The target is an OTU domain-containing protein from Endopterygota.

Target sequence (its residues appear below without a chain label): MKREVLKIQGLLVPHHVVPIKGDGSCLFRALSFLIFNSQKQAPLVRRQIVQLVASDWHSFGILSHDANGDNYRSSADYLEEMSQPYCYGGYCELKAAARIYNYRFEVFRSGELYADAGNHGRAVRRLRFTRDLSCGHFDAYVPA

Starting antibody Fv, with heavy (HC) and light (LC) chains each numbered sequentially: VH: QVQLVESGPGRVKPSQTLSLTCTVSGDSISSGDYAWNWIRQPAGKELEWIGRIYSDGSTNYNPSLKSRVTISVDRSKNEFSLTLNSVTAADTAVYFCGRSGKFGIFEYWGQGTLVTVSS VL: AIQMTQSPSTLSASVGDRVTITCRASQDIIKWVAWYQQKPGKAPKLLIYDSSYLHSGVPTRFSGSGSGTEFTLTISSLQPDDFASYYCQQYISQATFGRGTKVEIK

In silico complex, binder last:
Amino acid sequence: MKREVLKIQGLLVPHHVVPIKGDGSCLFRALSFLIFNSQKQAPLVRRQIVQLVASDWHSFGILSHDANGDNYRSSADYLEEMSQPYCYGGYCELKAAARIYNYRFEVFRSGELYADAGNHGRAVRRLRFTRDLSCGHFDAYVPA
Amino acid sequence: QVQLVESGPGRVKPSQTLSLTCTVSGDSISSGDYAWNWIRQPAGKELEWIGRIYSDGSTNYNPSLKSRVTISVDRSKNEFSLTLNSVTAADTAVYFCGRSGKFGIFEYWGQGTLVTVSS
Amino acid sequence: AIQMTQSPSTLSASVGDRVTITCRASQDIIKWVAWYQQKPGKAPKLLIYDSSYLHSGVPTRFSGSGSGTEFTLTISSLQPDDFASYYCQQYISQATFGRGTKVEIK
């Protein structure tokens, strides 16, 4: 199992990488693993996230991004497109997940905190993000 | 390395159409998850994003310019173009082409070309 | 559209000075801000993205910080090559830029 070291509050903390298949569902599979200890609930996680985002469009709409990186024009457009398994999730969907499942999600890139969602004091779940300026992929972390 | 070069006339008369071309080398416009952008800078003013075209031919334009702007691609020449209709003196600016990824960060820019709108 | 208010508009500094430039967004943009350097007659160059991430080939004396609505670009020890204009840009939505900060020799 691959190990990486994360910088958490100035300390170097070892974690194991849980590899996730690199496709449009990678965020939702990573979240399914971190929430349910199984990647099998990725379709459920996607449905719940997408429904929350569409139902609270005022709060989430500006965070939404389509495959081209543009904001969705409406909750209806978002719901239609983001319900498909080939559509990549991002920060919008991570923030929604934090609200639905009451976790704090921390995303690390190259061992340093890149993004987070959810309130401090909640149980923490950690994601691995690999990105150049054109694309990104999510895996899960578990403490070593 | 990816290089972008703007070309077109340096002067355009008011009410006419401004047309610019960006020639891309070192990468293919048809490949990757990149967007191909036009950005302008009037003298002494802030940079203004005009719009972009994606590899699939879809476009997104600045709403303040949308009624006058067309961006197109010629894949055989590895070029993309800007058309801005009904220009006024307010359209005088240096025009840049730029490549961005999914998140709208402009990693590569052309050197820019000055377009003056005057009679 | 999201407005980016950049300050100061002009800054006079000497080689070796620590320079701080601020950018404020009209609404929460999380950390989706980039910083560019532009010299007269040239295109902007990307320095920093995602608030604090140094673009490849950029000297380490450049750093960025901030989240939410307030962001800073810092040059830890100004060099002669750093006299230029600097722009912030948000990309949570349709790109908008700050008006720029011109860093001039004192």

The structures and effects on binding described here are a model's predictions, presumably reasonable but never measured.

Round 1. What does LC Tyr49→Glu do to the starting design?

Result: It is predicted to weaken binding greatly, and is dropped. This framework tyrosine hydrogen-bonds to target Arg109 and packs against Arg109 and Leu133. Glutamate could in principle pair with the arginine, but may be a poor neighbour for the nonpolar leucine. The variant cannot be placed reliably on the target, so its contacts are unknown.

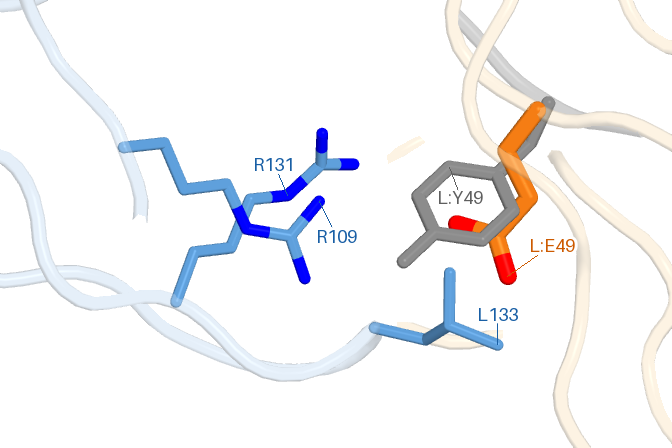
LC Tyr49→Glu, overlaid on the earlier pose near Arg109, Arg131 and Leu133, with the old side chain gray, the new one orange and target residues blue. Each close-up shows one of several predicted models, with close polar atoms joined by dashes; the text counts only contacts that most of the models share.

Round 2. What about LC Tyr49→Ala with LC Tyr91→Trp?

Result: The pair is predicted to weaken binding, so the starting design stays. Alanine keeps none of the tyrosine's contacts. In CDR-L3, LC Trp91 packs against Leu133 where tyrosine only grazed His65, and HC Phe103 gains packing on His65. These gains may not repay the lost ring.

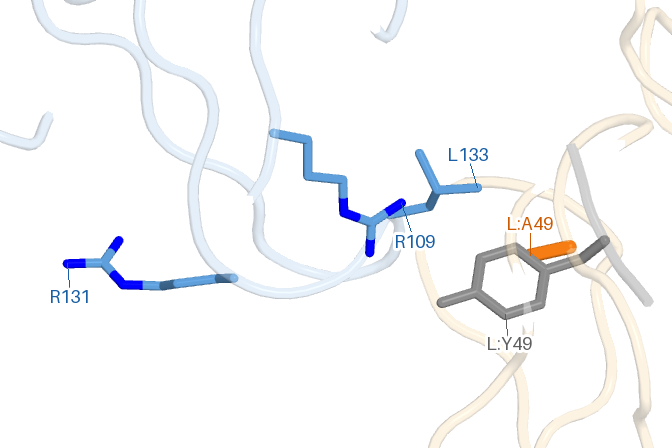
LC Tyr49→Ala beside Arg109, Arg131 and Leu133.

Round 3. How do HC Lys102→Arg and LC Lys31→Arg fare together?

Result: They are predicted to strengthen binding, and both carry forward. In CDR-L1, LC Arg31 keeps the hydrogen bond to the Tyr114 backbone and adds packing on that residue, plausibly helped by its flat guanidinium group. HC Arg102, in CDR-H3, only brushes the target, as the lysine did. LC Ile2 also gains packing on Ile62. Neither change can be credited alone.

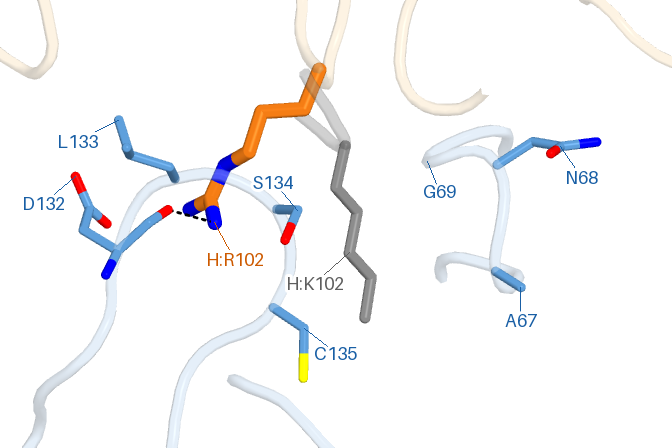
HC Lys102→Arg with Ala67 to Gly69 and Asp132 to Cys135.

Round 4. What follows from LC Ile30→Leu?

Result: Weaker binding is predicted, and isoleucine stays. Leucine in this CDR-L1 position reaches Leu63 as well as target Tyr91, but nearby LC Trp32 trades its packing on Tyr91 for His65. Moving a side-chain branch may disturb how the loop fits these helical residues.

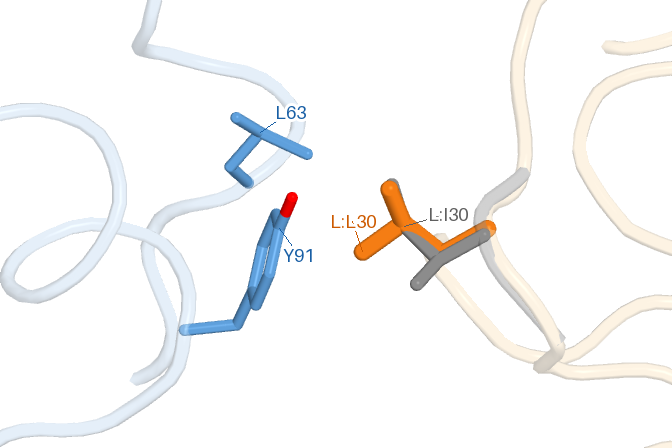
LC Ile30→Leu next to target Leu63 and Tyr91.

Round 5. What is the effect of HC Asn60→Arg?

Result: This change is predicted to strengthen binding and joins the best design so far. The CDR-H2 asparagine hydrogen-bonded to Asp70. Arginine forms a salt bridge with it and packs against both Asp70 and Arg73. Charge pairing and added reach apparently outweigh the repulsion expected from Arg73.

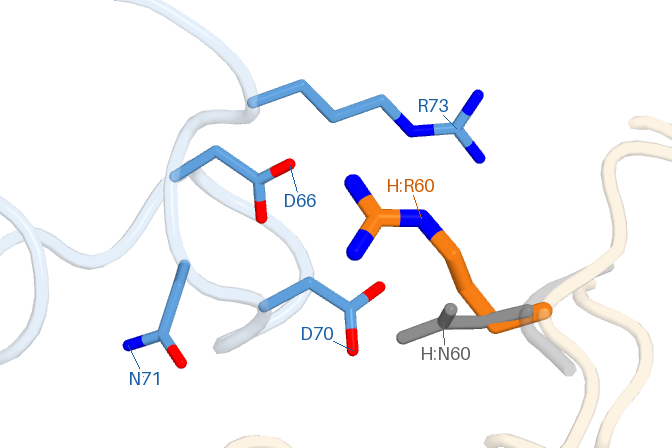
HC Asn60→Arg with Asp66, Asp70, Asn71 and Arg73.

Round 6. What happens with HC Arg102→Lys and LC Arg31→Lys?

Result: Restoring the lysines is predicted to weaken binding, so both arginines remain. HC Lys102 gains a backbone hydrogen bond with Gly69, but LC Lys31 loses the one to the Tyr114 backbone while still packing there. LC Ser93 also loses its bond to Asn71. This agrees with round 3 without showing which arginine matters.

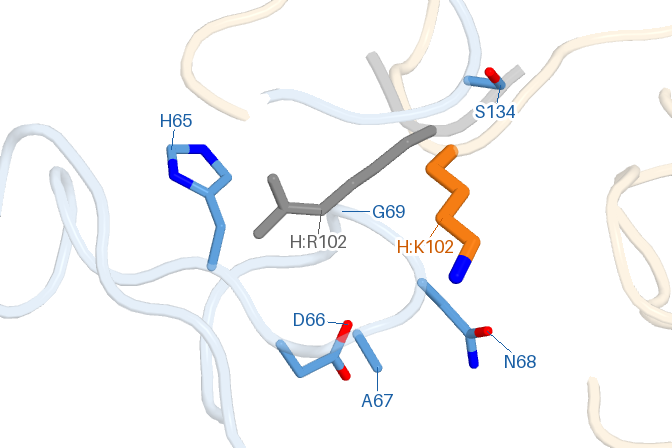
HC Arg102→Lys near His65 to Gly69 and Ser134.

Round 7. How does the design respond to HC Arg52→Phe with LC Arg31→Gln, Tyr53→Phe and Tyr91→Ile?

Result: Predicted binding weakens sharply, and all four are discarded. No trustworthy pose emerges. Phenylalanine cannot replace the salt bridge from HC Arg52, in CDR-H2, to Asp70, which makes it one suspect. The LC changes also alter residues touching Tyr114, Arg109 and, faintly, His65.

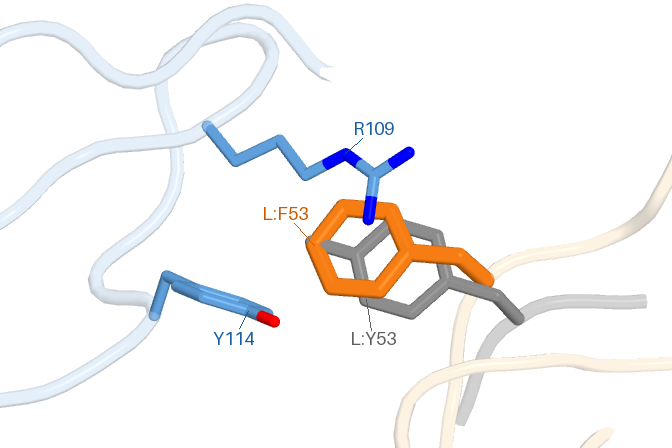
LC Tyr53→Phe with Arg109 and Tyr114.

Round 8. What does LC Tyr53→Phe do alone?

Result: It is predicted to weaken binding and is not kept. Either ring at this CDR-L2 position packs against the strand residues Arg109 and Tyr114. Only a hydroxyl is removed, and the contacts do not explain the loss.

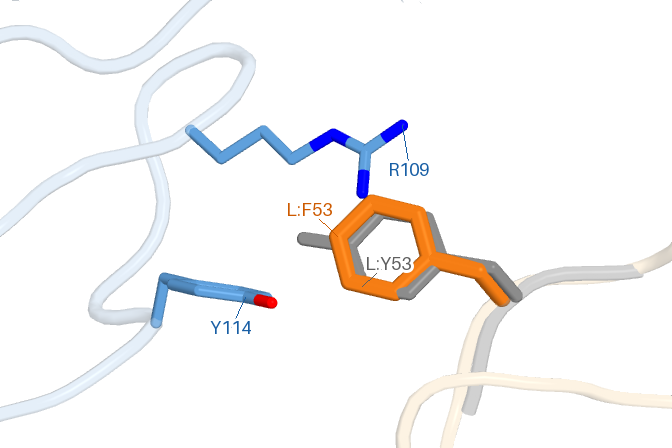
LC Tyr53→Phe beside Arg109 and Tyr114.

Round 9. What comes of HC Asp56→Ser with LC Ile92→Leu?

Result: The model predicts stronger binding, and both changes are kept. LC Leu92, in CDR-L3, retains the backbone hydrogen bonds to His65 and Asn71 and adds packing on Ile62 and Leu63. Its shape seems to suit this hydrophobic helical patch. HC position 56 has no steady contact either way, though removing its charge could contribute.

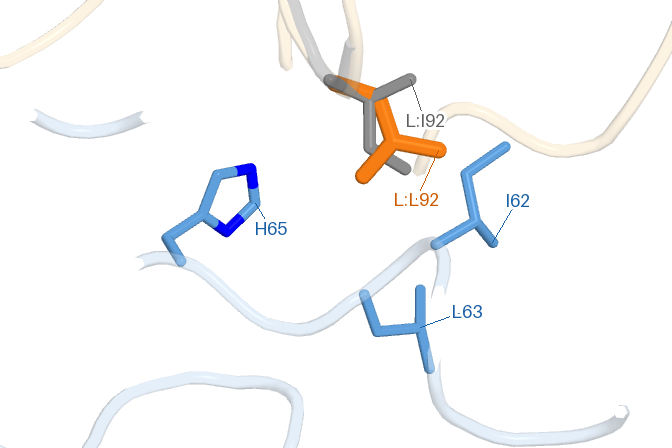
LC Ile92→Leu with Ile62, Leu63 and His65.

Round 10. What about HC Phe103→Trp with LC Arg31→Trp, Tyr49→Asp and Tyr53→Gln?

Result: This set is predicted to weaken binding greatly and is set aside. HC Trp103, in CDR-H3, packs on His65 instead of Arg131, and LC Trp31 leaves Tyr114 for target Tyr91 and Ala115. LC Asp49 loses Leu133, LC Gln53 only skims Arg109, and HC Arg60 loses a hydrogen bond to the Asn71 backbone. Stripping so much packing from the target's strands is a plausible cause.

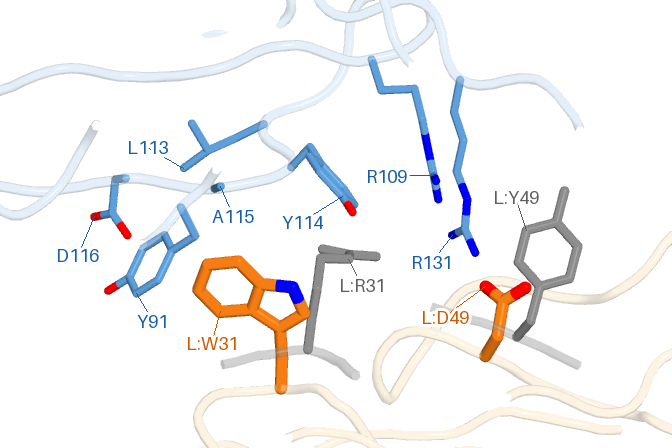
LC Arg31→Trp and Tyr49→Asp near target Tyr91, Arg109, Leu113 to Asp116 and Arg131.

Round 11. What does HC Asp33→Lys do?

Result: Predicted binding is about unchanged, and the best design so far stands. Neither residue at this CDR-H1 position touches the target steadily, which probably explains why reversing the charge matters so little. HC Glu107 gains packing on Leu133 without evident benefit.

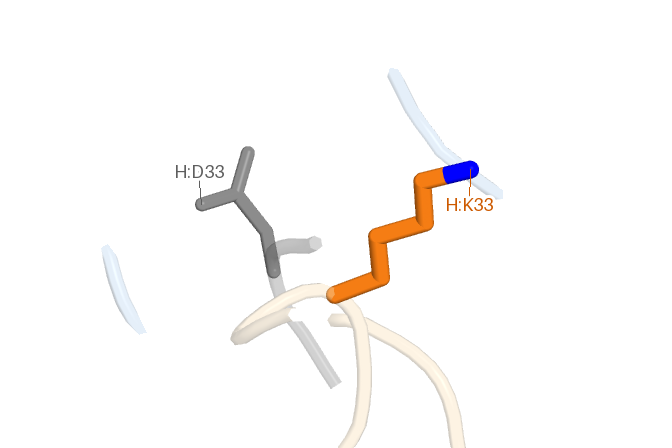
HC Asp33→Lys, with no target residue close enough to draw.

Round 12. How do HC Tyr54→Phe and LC Asp50→Gly fare?

Result: A large weakening of binding is predicted, and neither is retained. In CDR-H2, phenylalanine still packs on Asn68 but lacks the hydroxyl that bonded to Asp70. In CDR-L2, glycine gives up salt bridges to Arg109 and Arg131, plus a hydrogen bond and packing with Tyr114. The pose shifts, gaining hydrogen bonds to Asn68, losing others to Asn71 and bringing HC Glu107 near the like-charged Asp132. Two polar anchors have probably gone at once.

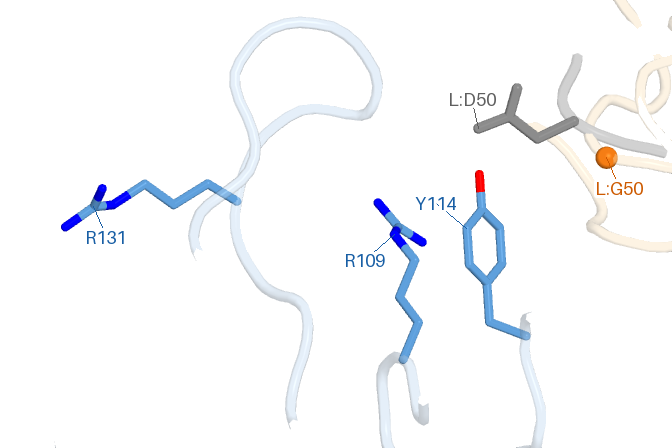
LC Asp50→Gly with Arg109, Tyr114 and Arg131.

Round 13. What follows from LC Arg31→Lys with LC Asp50→Glu?

Result: Although both preserve charge, they are predicted to weaken binding greatly and are dropped. LC Lys31 keeps the arginine's contacts. LC Glu50 still pairs with Arg109 but loses Arg131 and Tyr114, while LC Tyr53 trades packing on Tyr114 for a hydrogen bond to Arg109. Glutamate's extra carbon may misplace the carboxylate, though the lysine could share the blame.

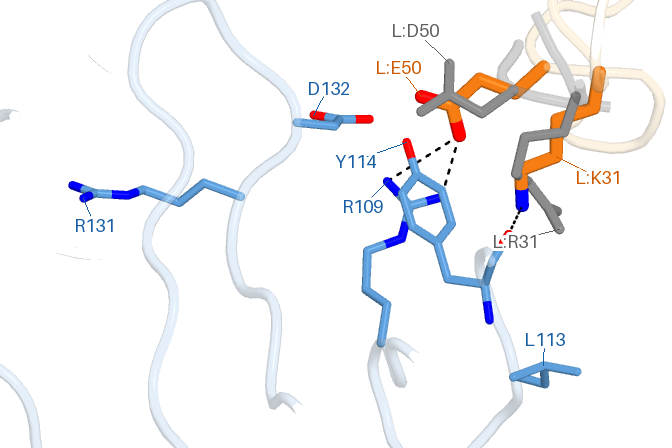
LC Asp50→Glu and Arg31→Lys near Arg109, Leu113, Tyr114, Arg131 and Asp132.

Round 14. What happens with HC Arg52→Tyr and Phe103→Leu, plus LC Tyr91→Phe and Ser93→Thr?

Result: Binding is predicted to weaken markedly, so none carries forward. HC Tyr52 packs on and hydrogen-bonds to Asp70 but cannot form a salt bridge. LC Thr93 keeps Ile62 but loses serine's bond to Asn71, while HC Leu103 and LC Phe91 keep their predecessors' contacts. The pose moves, and HC Tyr54 and Arg60 lose hydrogen bonds to Asp70 and Asn71. The grip on this target loop appears to loosen.

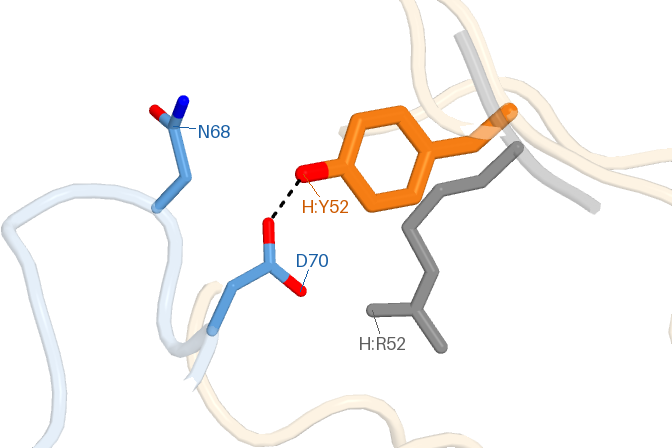
HC Arg52→Tyr beside Asn68 and Asp70.

Round 15. What is the effect of LC Tyr49→Ser with LC Leu92→Met?

Result: The pair is predicted to weaken binding substantially and is discarded. Serine loses the packing on Leu133. Flexible methionine holds Ile62 and the backbone bond to His65 but lets go of Leu63 and Asn71, and LC Asp50 loses its hydrogen bond to Tyr114. New packing by HC Phe103 on Leu133 and LC Trp32 on His65 seems not to compensate.

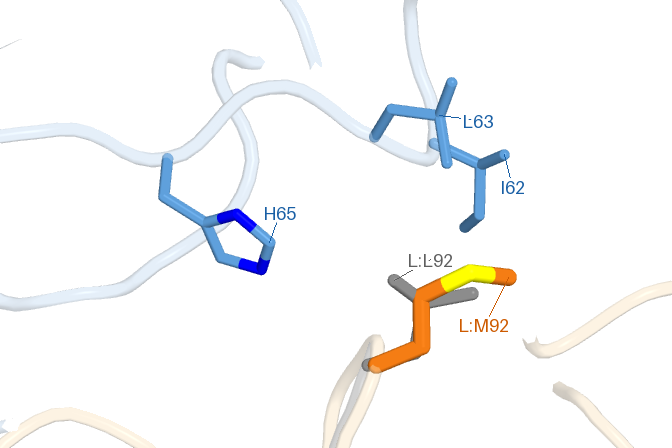
LC Leu92→Met with Ile62, Leu63 and His65.

Round 16. What comes of HC Asp33→Lys with LC Trp32→Tyr, Tyr49→His and Tyr53→Phe?

Result: Together they are predicted to strengthen binding, and all are kept. LC Tyr32 packs on His65 and Leu133, whereas tryptophan lay against target Tyr91. That may cover for LC His49, which no longer touches Leu133 steadily. LC Phe53 retains Arg109 and Tyr114, and HC Lys33 still has no steady contact.

Elsewhere, HC Arg102 gains packing on Asn68 and a hydrogen bond to the Leu133 backbone, and the HC Thr59 backbone bonds to Arg73. LC Arg31 loses its bond to the Tyr114 backbone, and LC Asp50 its salt bridge to Arg109. Alone, HC Lys33 was neutral and LC Phe53 unfavorable, so the gain probably involves LC position 32, position 49 or the combination.

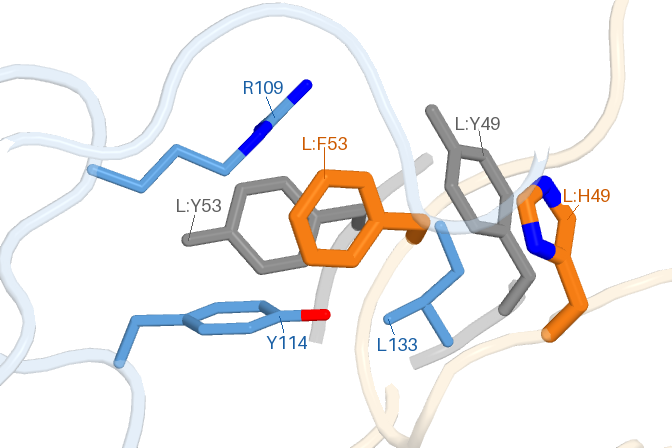
LC Tyr53→Phe and Tyr49→His with Arg109, Tyr114 and Leu133.

This design is the best overall, with a confidently modelled interface and far stronger predicted binding than the start. It carries HC Lys33, Ser56, Arg60 and Arg102, and LC Arg31, Tyr32, His49, Phe53 and Leu92.

Final sequence: VH: QVQLVESGPGRVKPSQTLSLTCTVSGDSISSGKYAWNWIRQPAGKELEWIGRIYSSGSTRYNPSLKSRVTISVDRSKNEFSLTLNSVTAADTAVYFCGRSGRFGIFEYWGQGTLVTVSS VL: AIQMTQSPSTLSASVGDRVTITCRASQDIIRYVAWYQQKPGKAPKLLIHDSSFLHSGVPTRFSGSGSGTEFTLTISSLQPDDFASYYCQQYLSQATFGRGTKVEIK

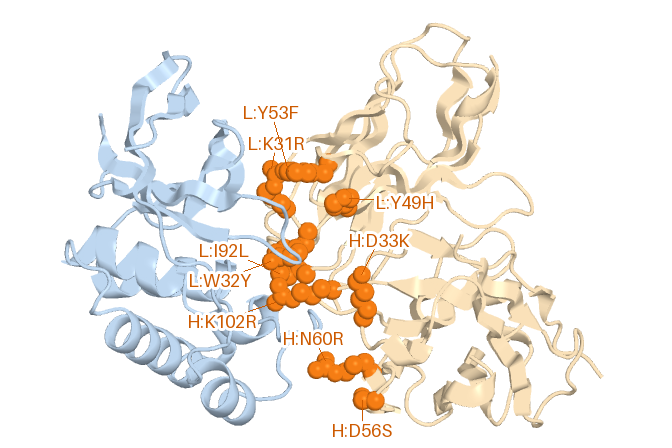
The final complex, with the target pale blue, the binder pale orange and side chains that differ from the start as orange spheres.

What does this target want from a binder? Around Asp70, the predictions favor positive charge and hydrogen-bond donors: arginine at HC positions 52 and 60, and tyrosine at 54. HC Arg102 and Phe103 lie across the loop from His65 to Gly69 and reach Leu133, which LC Tyr32 also covers.

At the target's strands, they favor a short acid at LC position 50, arginine at 31 and an aromatic ring at 53, all meeting Tyr114. At the helical patch, they favor closely fitted hydrophobic side chains, with LC Ile30 on target Tyr91 and LC Leu92 on Leu63, while LC Ser93 bonds to Asn71.

The predictions argue against small or acidic residues at LC position 49, removing or lengthening the LC Asp50 side chain, and replacing HC Arg52 with an aromatic ring. Most of these preferences come from combined changes, so they are less certain for any single position.